The starting design is a 66-residue, three-helix minibinder set against a BEN domain-containing protein from Mytilus.

Target: MPTSLFSPSPTNTPVTPVPSPTIRMPPSTTRLVPSSNMFNVIDSKFQHIPPQYQIAACDLVREFNSSSGPGNFAKHLLEFIFPELYTQDCLRRHYSYHGDFKNNKNPLDQVRIQFLVQYVCHFYPEVKQPQAWKLMVVTKINQALRRPVKQQKKSVL

Starting design: DREIAKRFLDSMSIDEKREHLADLEEDAAEMEENPDMVDKEDYNLVLWAIGYLRKSIEDYEKEVAA

Computed backbone of the complex, before any changes:
């Protein structure tokens, strides 16, 4: 009986070929699963953006996963790119995307808008097309600038 | 050339379509008050999107009523 009858651990990790990830959200509701590799790729891509306007990959992915579309995503990123407009609720109403002379609204800084464009187009490449950007993104930016922070935030002391 | 915009508009829920329509109508009203500052092509694009969403919402409401 000295024959080696030692049976090594069974192949209890026979990784079945990756058929498991079959549950995919439709493209309009796709979520990203955060990982350090994904964050490193994203942070590297946007290294050229000035530090004061850079958004960390973890924040970008979190905002993307909570967004219903490119306009909603851009609206979430406004506070990161234009933080001074959120120091008082009344400041955003003095701005619109292109400016509005009759209503005494200044245009948003177009240099910073180009950083916003880069972030949004990374997650929503379809809005690189100018008409899609104008209809889906600019509209929601203007809506965000018209509407002050909602009263539900007033409950935070 | 508007196929990407149509896909995004079509992907919206009915509540999102109603909200987006209201936002576009507000943008159109501002453009109408500032005709010298508005590219006519941009204004016509906004009007097109308003018409598209109105029809989409109307079709939805007919389907639900049936």
């Amino acid at each position: 009986m000295p024959t080696s009858l030692f049976s090594p651990s069974p192949t209890n990790t026979p990784v079945t070929p990756v058929p498991s990830p079959t549950i995919r959200m439709p493209p309009s509701t796709t979520r990203l699963v955060p990982s350090s590799n994904m964050f490193n790729v994203i942070d590297s891509k946007f290294q050229h953006i000035p530090p004061q306007y850079q958004i960390a990959a973890c924040d970008l992915v979190r905002e993307f996963n909570s967004s219903s579309g490119p306009g909603n995503f851009a609206k979430h990123l406004l506070e990161f790119i234009f933080p001074e407009l959120y120091t008082q609720d009344c400041l955003r109403r003095h701005y619109s995307y292109h400016g509005d002379f009759k209503n005494n609204k200044n245009p948003l800084d177009q240099v910073r808008i180009q950083f916003l464009v880069q972030y949004v187009c990374h997650f929503y490449p379809e809005v690189k097309q100018p008409q899609a950007w104008k209809l889906m993104v600019v509209t929601k930016i203007n809506q965000a600038l018209r509407r002050p922070v909602k009263q539900q935030k007033k409950s935070v002391l | 050339d508007r196929e990407i915009a149509k896909r995004f508009l079509d992907s919206m829920s009915i509540d999102e379509k109603r909200e987006h329509l209201a936002d576009l109508e507000e943008d159109a009203a501002e453009m109408e008050e500032n005709p010298d500052m508005v590219d006519k092509e941009d204004y016509n694009l906004v009007l097109w999107a308003i018409g598209y969403l109105r029809k989409s919402i109307e079709d939805y409401e007919k389907e639900v009523a049936a």

The binder's first and third helices lay hydrophobic side chains around target Leu135 and Met136. Its second helix faces target Thr139, Lys140 and Arg146, and the following loop meets the target's Asp100–Lys102 loop. All structures and mutation effects here come from computational prediction rather than measurement.

Each step mutates the working design, the best binder so far. Residues numbered above 66 always belong to the target.

## Step 1: Glu26Lys and Leu45Ile

Binder Glu26 forms salt bridges with Arg146 and Arg147, while third-helix Leu45 touches Gln131, Lys134 and Leu135. Would this variant bind better or worse?

Result: Worse, by prediction. Lys26 puts a positive charge beside Arg146, and Ile45 loses Lys134. Either repulsion or poorer packing could be responsible.

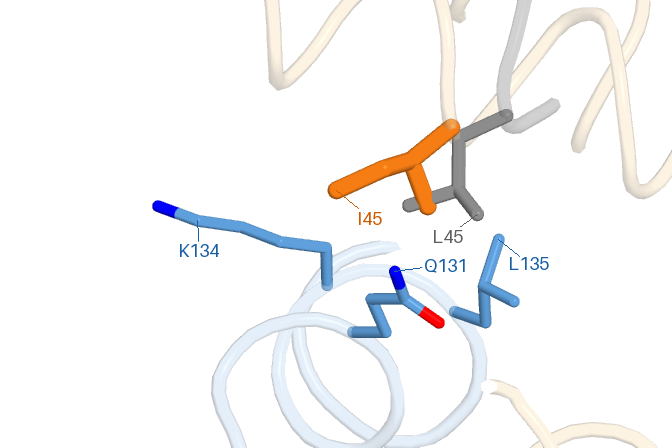
Leu45Ile, with the old side chain gray, the new one orange, and target Gln131, Lys134 and Leu135 blue. Each close-up shows one of several predicted models, with close polar atoms joined by dashes; the discussion ignores those that don't recur across predictions.

## Step 2: Asp27Tyr

Second-helix Asp27 pairs with target Arg146. In what direction, if any, would tyrosine move binding?

Result: Sharply downward in the model. Tyr27 rests against Thr139, which probably cannot compensate for the lost salt bridge.

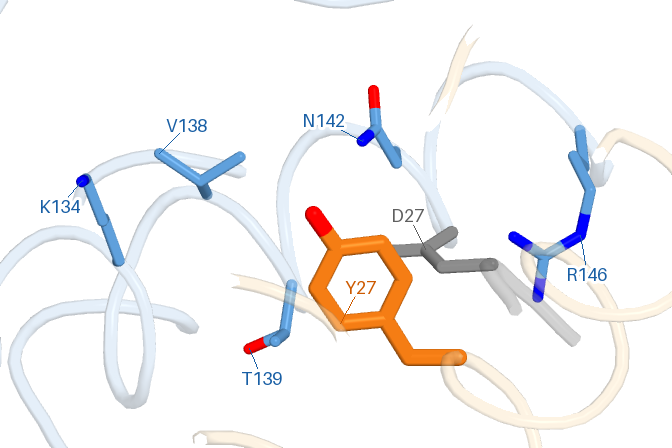
Asp27Tyr near target Thr139, Asn142 and Arg146.

## Step 3: Glu19Arg and Glu33Ala

In the second helix, Glu19 grazes Lys140 and Gln143, and Glu33 grazes Lys102 and Asn103. Are these mutations affinity-enhancing, affinity-reducing or neutral?

Result: Strongly affinity-reducing, as computed. Neither new residue keeps a lasting contact, and the binder sits differently. Arginine may be unwelcome near Lys140, though its effect is not isolated.

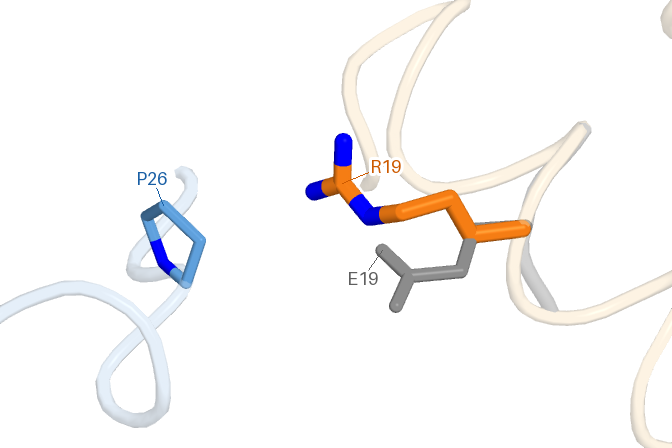
Glu19Arg near target Pro26, with the old binder laid onto the new pose.

## Step 4: Ile4Val and Glu26His

First-helix Ile4 touches Gln129, and Glu26 pairs with Arg146 and Arg147. How would you describe the impact of these mutations on binding?

Result: Positive, by prediction, and both enter the working design. Val4 keeps Gln129, His26 lies against Arg146, and binder Asp23 gains a salt bridge to that arginine as Glu30 loses one. Histidine may let Arg146 pair more favorably, but either mutation could supply the benefit.

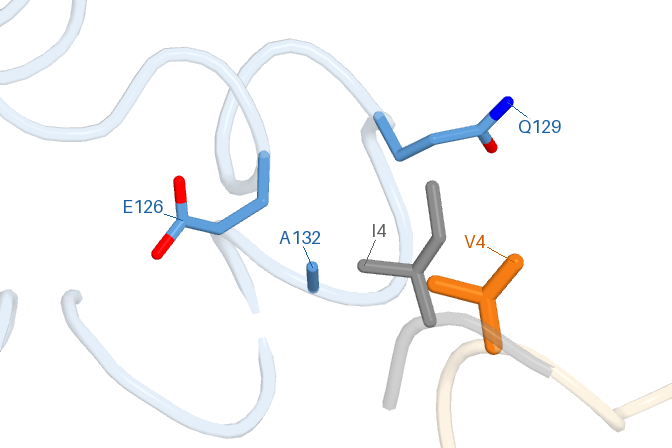
Ile4Val near target Glu126, Gln129 and Ala132.

## Step 5: Glu30Tyr and Leu45Trp

Second-helix Glu30 hydrogen-bonds to Ser96 beside Asp100, while Leu45 touches Gln131, Lys134 and Leu135. Could aromatic replacements tighten the hold?

Result: No, a much looser hold is predicted. The binder cannot be placed reliably, so new contacts are unknown. One or both rings may be too bulky.

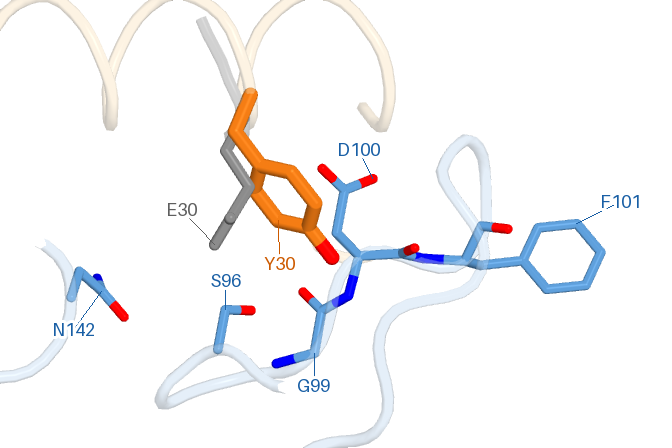
Glu30Tyr laid onto the earlier pose, near target Ser96 and Asp100.

## Step 6: Glu19Arg and Met31Ile

Binder Glu19 now hydrogen-bonds to Gln143, while Met31, in the same helix, has no regular target partner. Would this variant bind better or worse?

Result: Far worse in the model, with no dependable placement. Arg19 again falls under suspicion, although Ile31 could also disturb the binder.

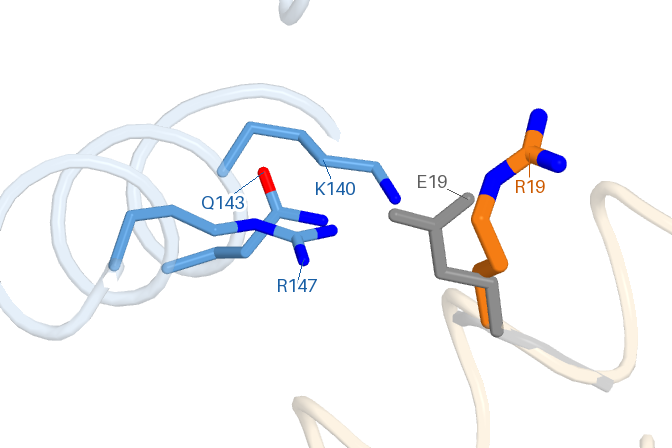
Glu19Arg laid onto the earlier pose, near target Lys140, Gln143 and Arg147.

## Step 7: Leu9Asn

First-helix Leu9 just brushes Met136. Which way, if any, would asparagine move binding?

Result: Downward, as modelled. Asn9 makes no persistent contact, the binder shifts, and its Phe8 loses Glu126 and Ala132. A polar amide probably suits this hydrophobic patch poorly.

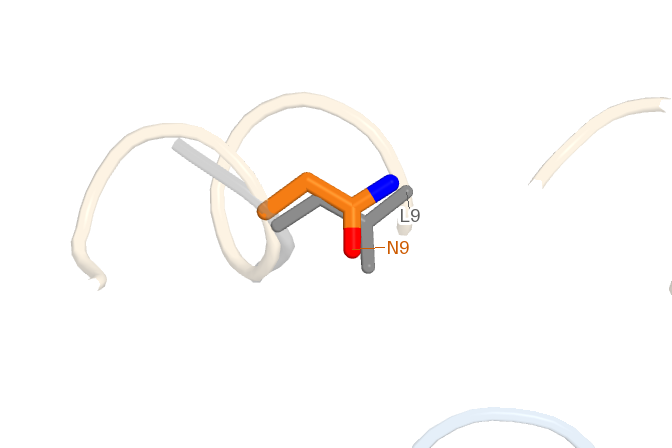
Leu9Asn, with the old binder laid onto the new pose and no target residue close enough to draw.

## Step 8: Asp27Leu

Binder Asp27 touches Thr139, hydrogen-bonds to Asn142 and pairs with Arg146. Is leucine affinity-enhancing, affinity-reducing or neutral?

Result: Strongly affinity-reducing, by prediction. Leu27 only skims His98, Thr139 and Asn142. As with tyrosine, losing the carboxylate is the likely cause.

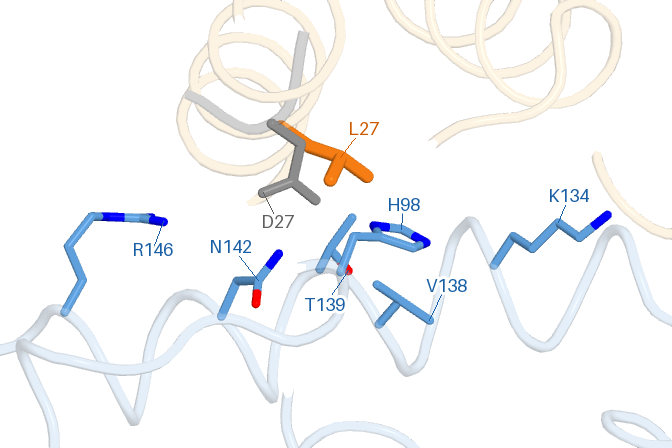
Asp27Leu near target His98, Thr139, Asn142 and Arg146.

## Step 9: Leu9Phe and His20Gln

Binder Leu9 brushes Met136. Second-helix His20 touches that methionine and hydrogen-bonds to the Leu135 backbone. What impact would these mutations have on binding?

Result: A positive one is predicted, and both are carried forward. Phe9 covers Leu135 and Met136, while Gln20 preserves the backbone bond. Fuller hydrophobic packing is a plausible reason, though neither mutation is tested alone.

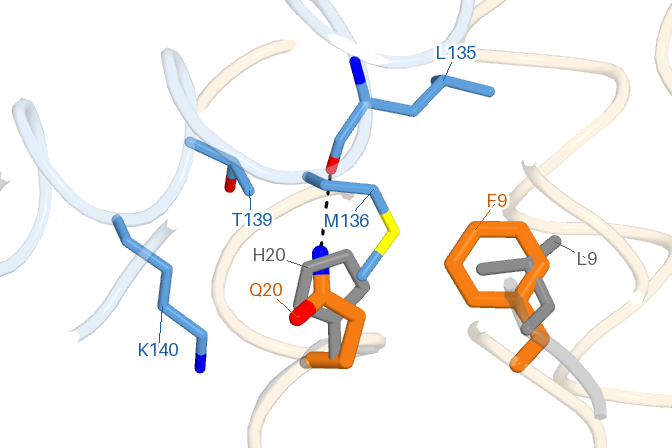
Leu9Phe and His20Gln near target Leu135, Met136, Thr139 and Lys140.

## Step 10: Glu19Arg and Glu30Ser

Binder Glu19 pairs with Lys140 and hydrogen-bonds to Gln143, while Glu30 bonds to Ser96 beside Asp100. Could these mutations tighten the hold?

Result: No, the computed hold is far looser. The binder sits differently, with Arg19 grazing target Ser28 and Ser30 bonding to Gln143. Charge reversal beside Lys140 may drive the move, but serine could contribute.

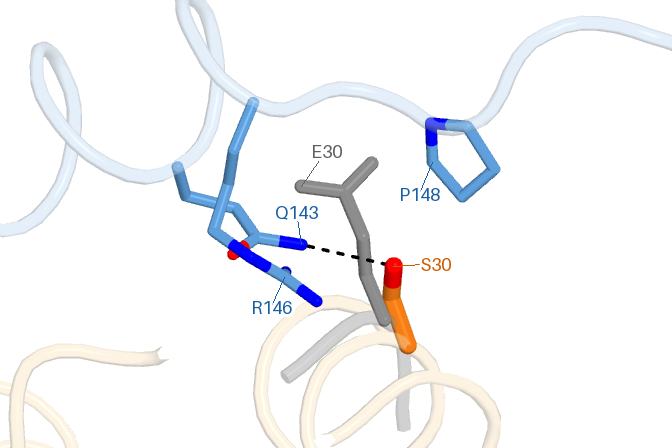
Glu30Ser near target Gln143 and Arg146, with the old binder laid onto the new pose.

## Step 11: Ala5Asp and Asn34Asp

First-helix Ala5 lightly contacts Leu135. In the binder's loop, Asn34 hydrogen-bonds to Asp100 and the Phe101 backbone. Would this variant bind better or worse?

Result: Far worse, by prediction, and its position is uncertain. Either carboxylate could be costly, one near hydrophobic Leu135 and the other facing negative Asp100.

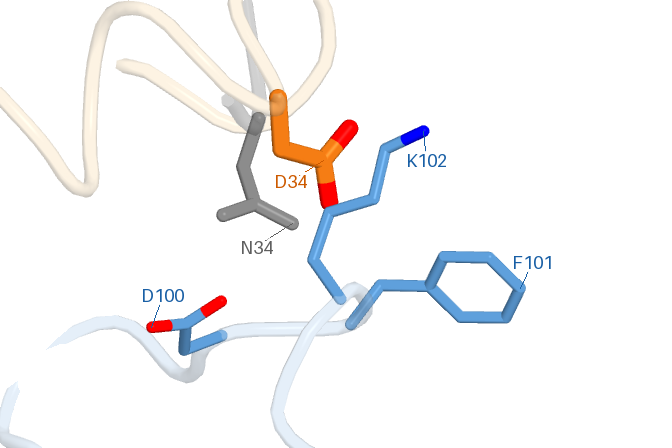
Asn34Asp laid onto the earlier pose, near target Asp100, Phe101 and Lys102.

## Step 12: Phe8Ile and Glu33Lys

First-helix Phe8 nestles among Pro70, Glu126, Val127 and Met136. Binder Glu33, near Asp100, touches Lys102 and hydrogen-bonds to Asn103. In what direction, if any, would these mutations move binding?

Result: Steeply downward in the model. Ile8 loses Val127, and Lys33 only grazes Lys102. Branched isoleucine may fit poorly, or lysine may sacrifice useful loop contacts.

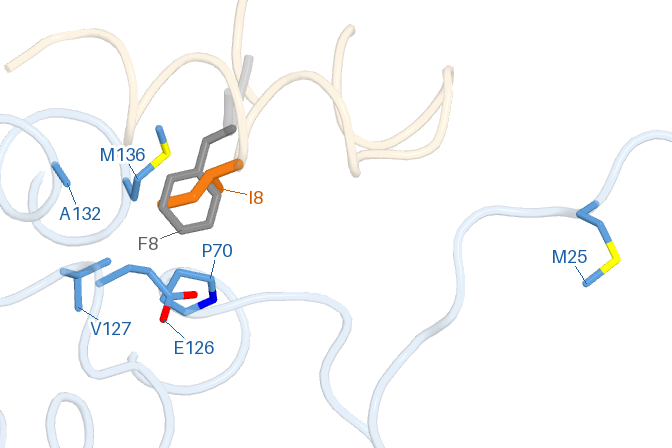
Phe8Ile near target Pro70, Glu126, Val127 and Met136.

## Step 13: Glu30Thr

Binder Glu30 hydrogen-bonds to Ser96 and lies against Asp100. Is threonine affinity-enhancing, affinity-reducing or neutral?

Result: Affinity-enhancing, as computed, so it joins the working design. Thr30 still touches Asp100, and binder Asn34 gains a bond to the Lys102 backbone. Relief of charge repulsion probably helps. Tyrosine and serine also remove that charge, but they differ in size and come with second mutations.

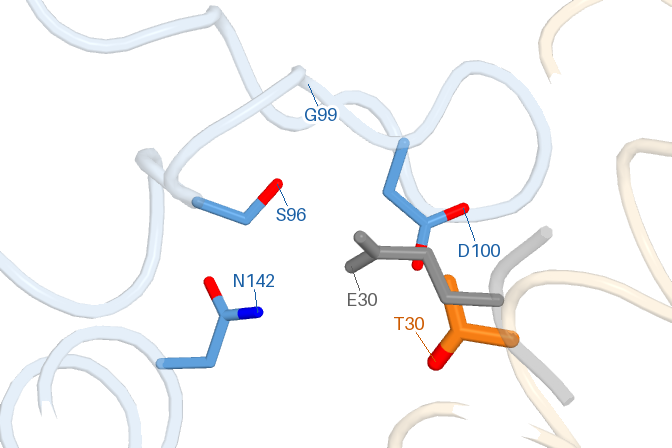
Glu30Thr near target Ser96, Gly99 and Asp100.

## Step 14: Phe8Tyr and Phe9Ser

Binder Phe8 contacts Pro70, Glu126, Val127 and Met136, while Phe9 covers Leu135 and Met136. How would you describe the impact of these mutations on binding?

Result: Strongly negative, by prediction, with no trustworthy binding arrangement. Losing the ring at position 9 may hurt, echoing Leu9Asn, and so might burying tyrosine's hydroxyl.

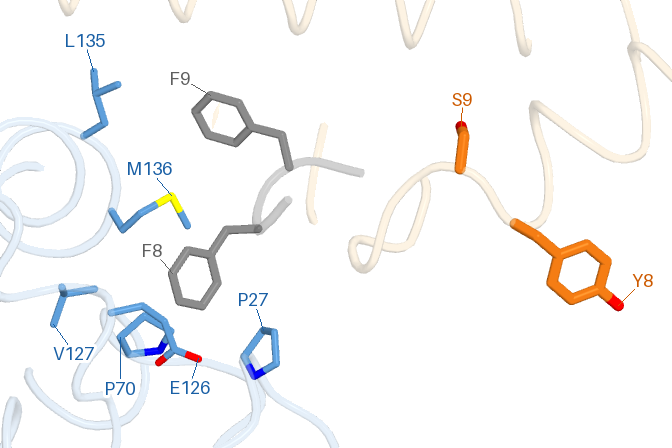
Phe8Tyr and Phe9Ser laid onto the earlier pose, near target Pro70, Leu135 and Met136.

## Step 15: Phe8Leu

Binder Phe8 still sits among Pro70, Glu126, Val127 and Met136. Could leucine tighten the hold?

Result: No, the predicted hold stays similar, and Phe8 is retained. Leu8 touches Glu126 and Met136 but loses Pro70 and Val127, suggesting that a smaller hydrophobic side chain can suffice.

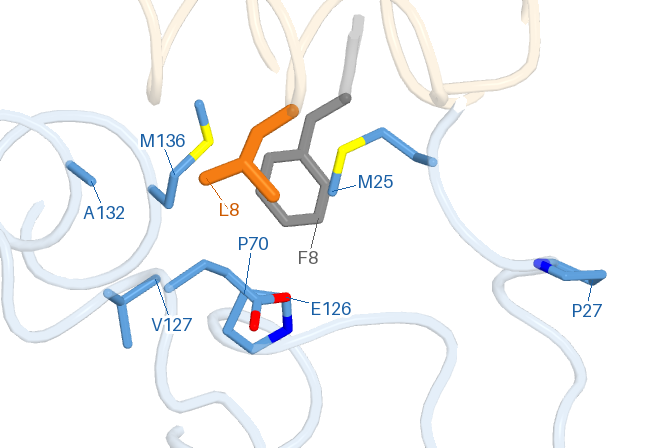
Phe8Leu near target Pro70, Glu126, Val127 and Met136.

## Step 16: Gln20Asn and His26Glu

Binder Gln20 hydrogen-bonds to the Leu135 backbone, and His26 to Arg146. Would this variant bind better or worse?

Result: Far worse, as modelled. Asn20 loses the backbone bond, probably because it is shorter. Glu26 pairs with Arg146 while binder Asp23 loses that salt bridge, so competition for the arginine may also matter.

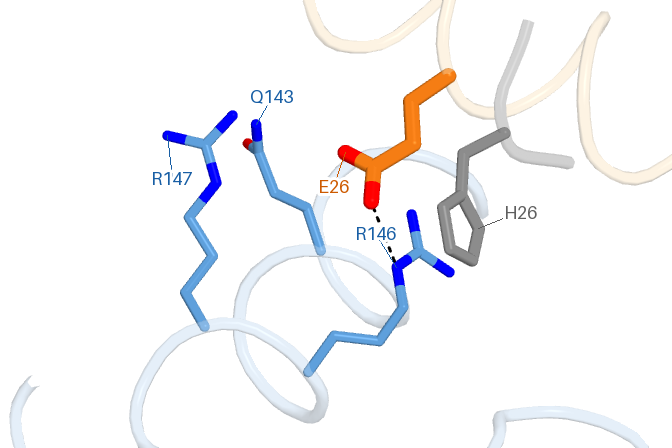
His26Glu near target Gln143, Arg146 and Arg147.

## Step 17: Asp1Ser

The binder's terminal Asp1 hydrogen-bonds through its backbone to Gln129. Which way, if any, would serine move binding?

Result: Predicted binding stays about level, and Asp1 remains. Ser1 makes the same bond, which presumably depends little on the side chain.

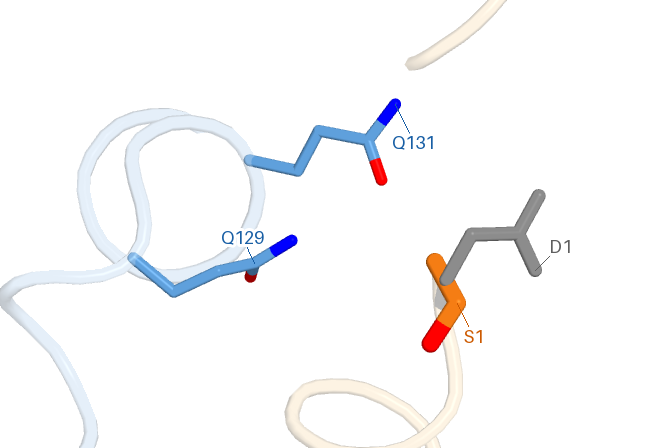
Asp1Ser near target Gln129 and Gln131.

## What the target wants

The best design carries Ile4Val, Leu9Phe, His20Gln, Glu26His and Glu30Thr. It is predicted to bind far better than the start, with a confidently modelled interface.

Final design: DREVAKRFFDSMSIDEKREQLADLEHDAATMEENPDMVDKEDYNLVLWAIGYLRKSIEDYEKEVAA

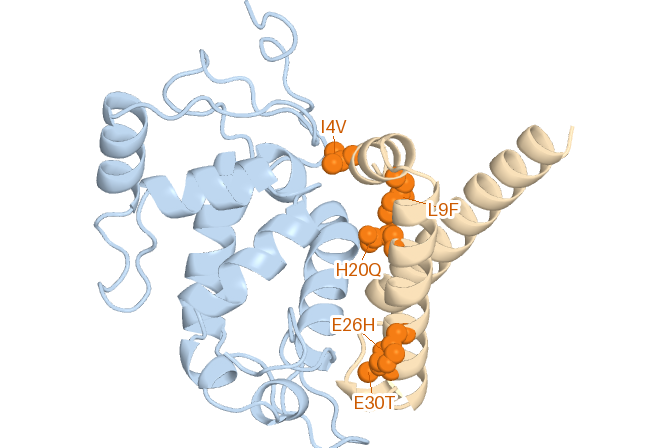
The final complex, with the target pale blue, the binder pale orange and the changed side chains as orange spheres.

The predictions favor hydrophobic cover around target Leu135 and Met136, with Phe or Leu at binder position 8 and Phe at 9, supported by Val4 and Leu45. Position 20 appears to need a hydrogen-bonding side chain long enough to reach the Leu135 backbone.

Along the second helix, they favor Asp27 facing Arg146 and Asn142, alongside acidic Glu19 and Asp23, with histidine at 26. Beside target Asp100, they favor neutral polar Thr30 and Asn34.

They disfavor bulky uncharged residues at 27 and polar ones at 9. On the weaker evidence of paired mutations, they also discourage positive charge at 19 or 26, new acids at 5 or 34, and large rings at 30 or 45.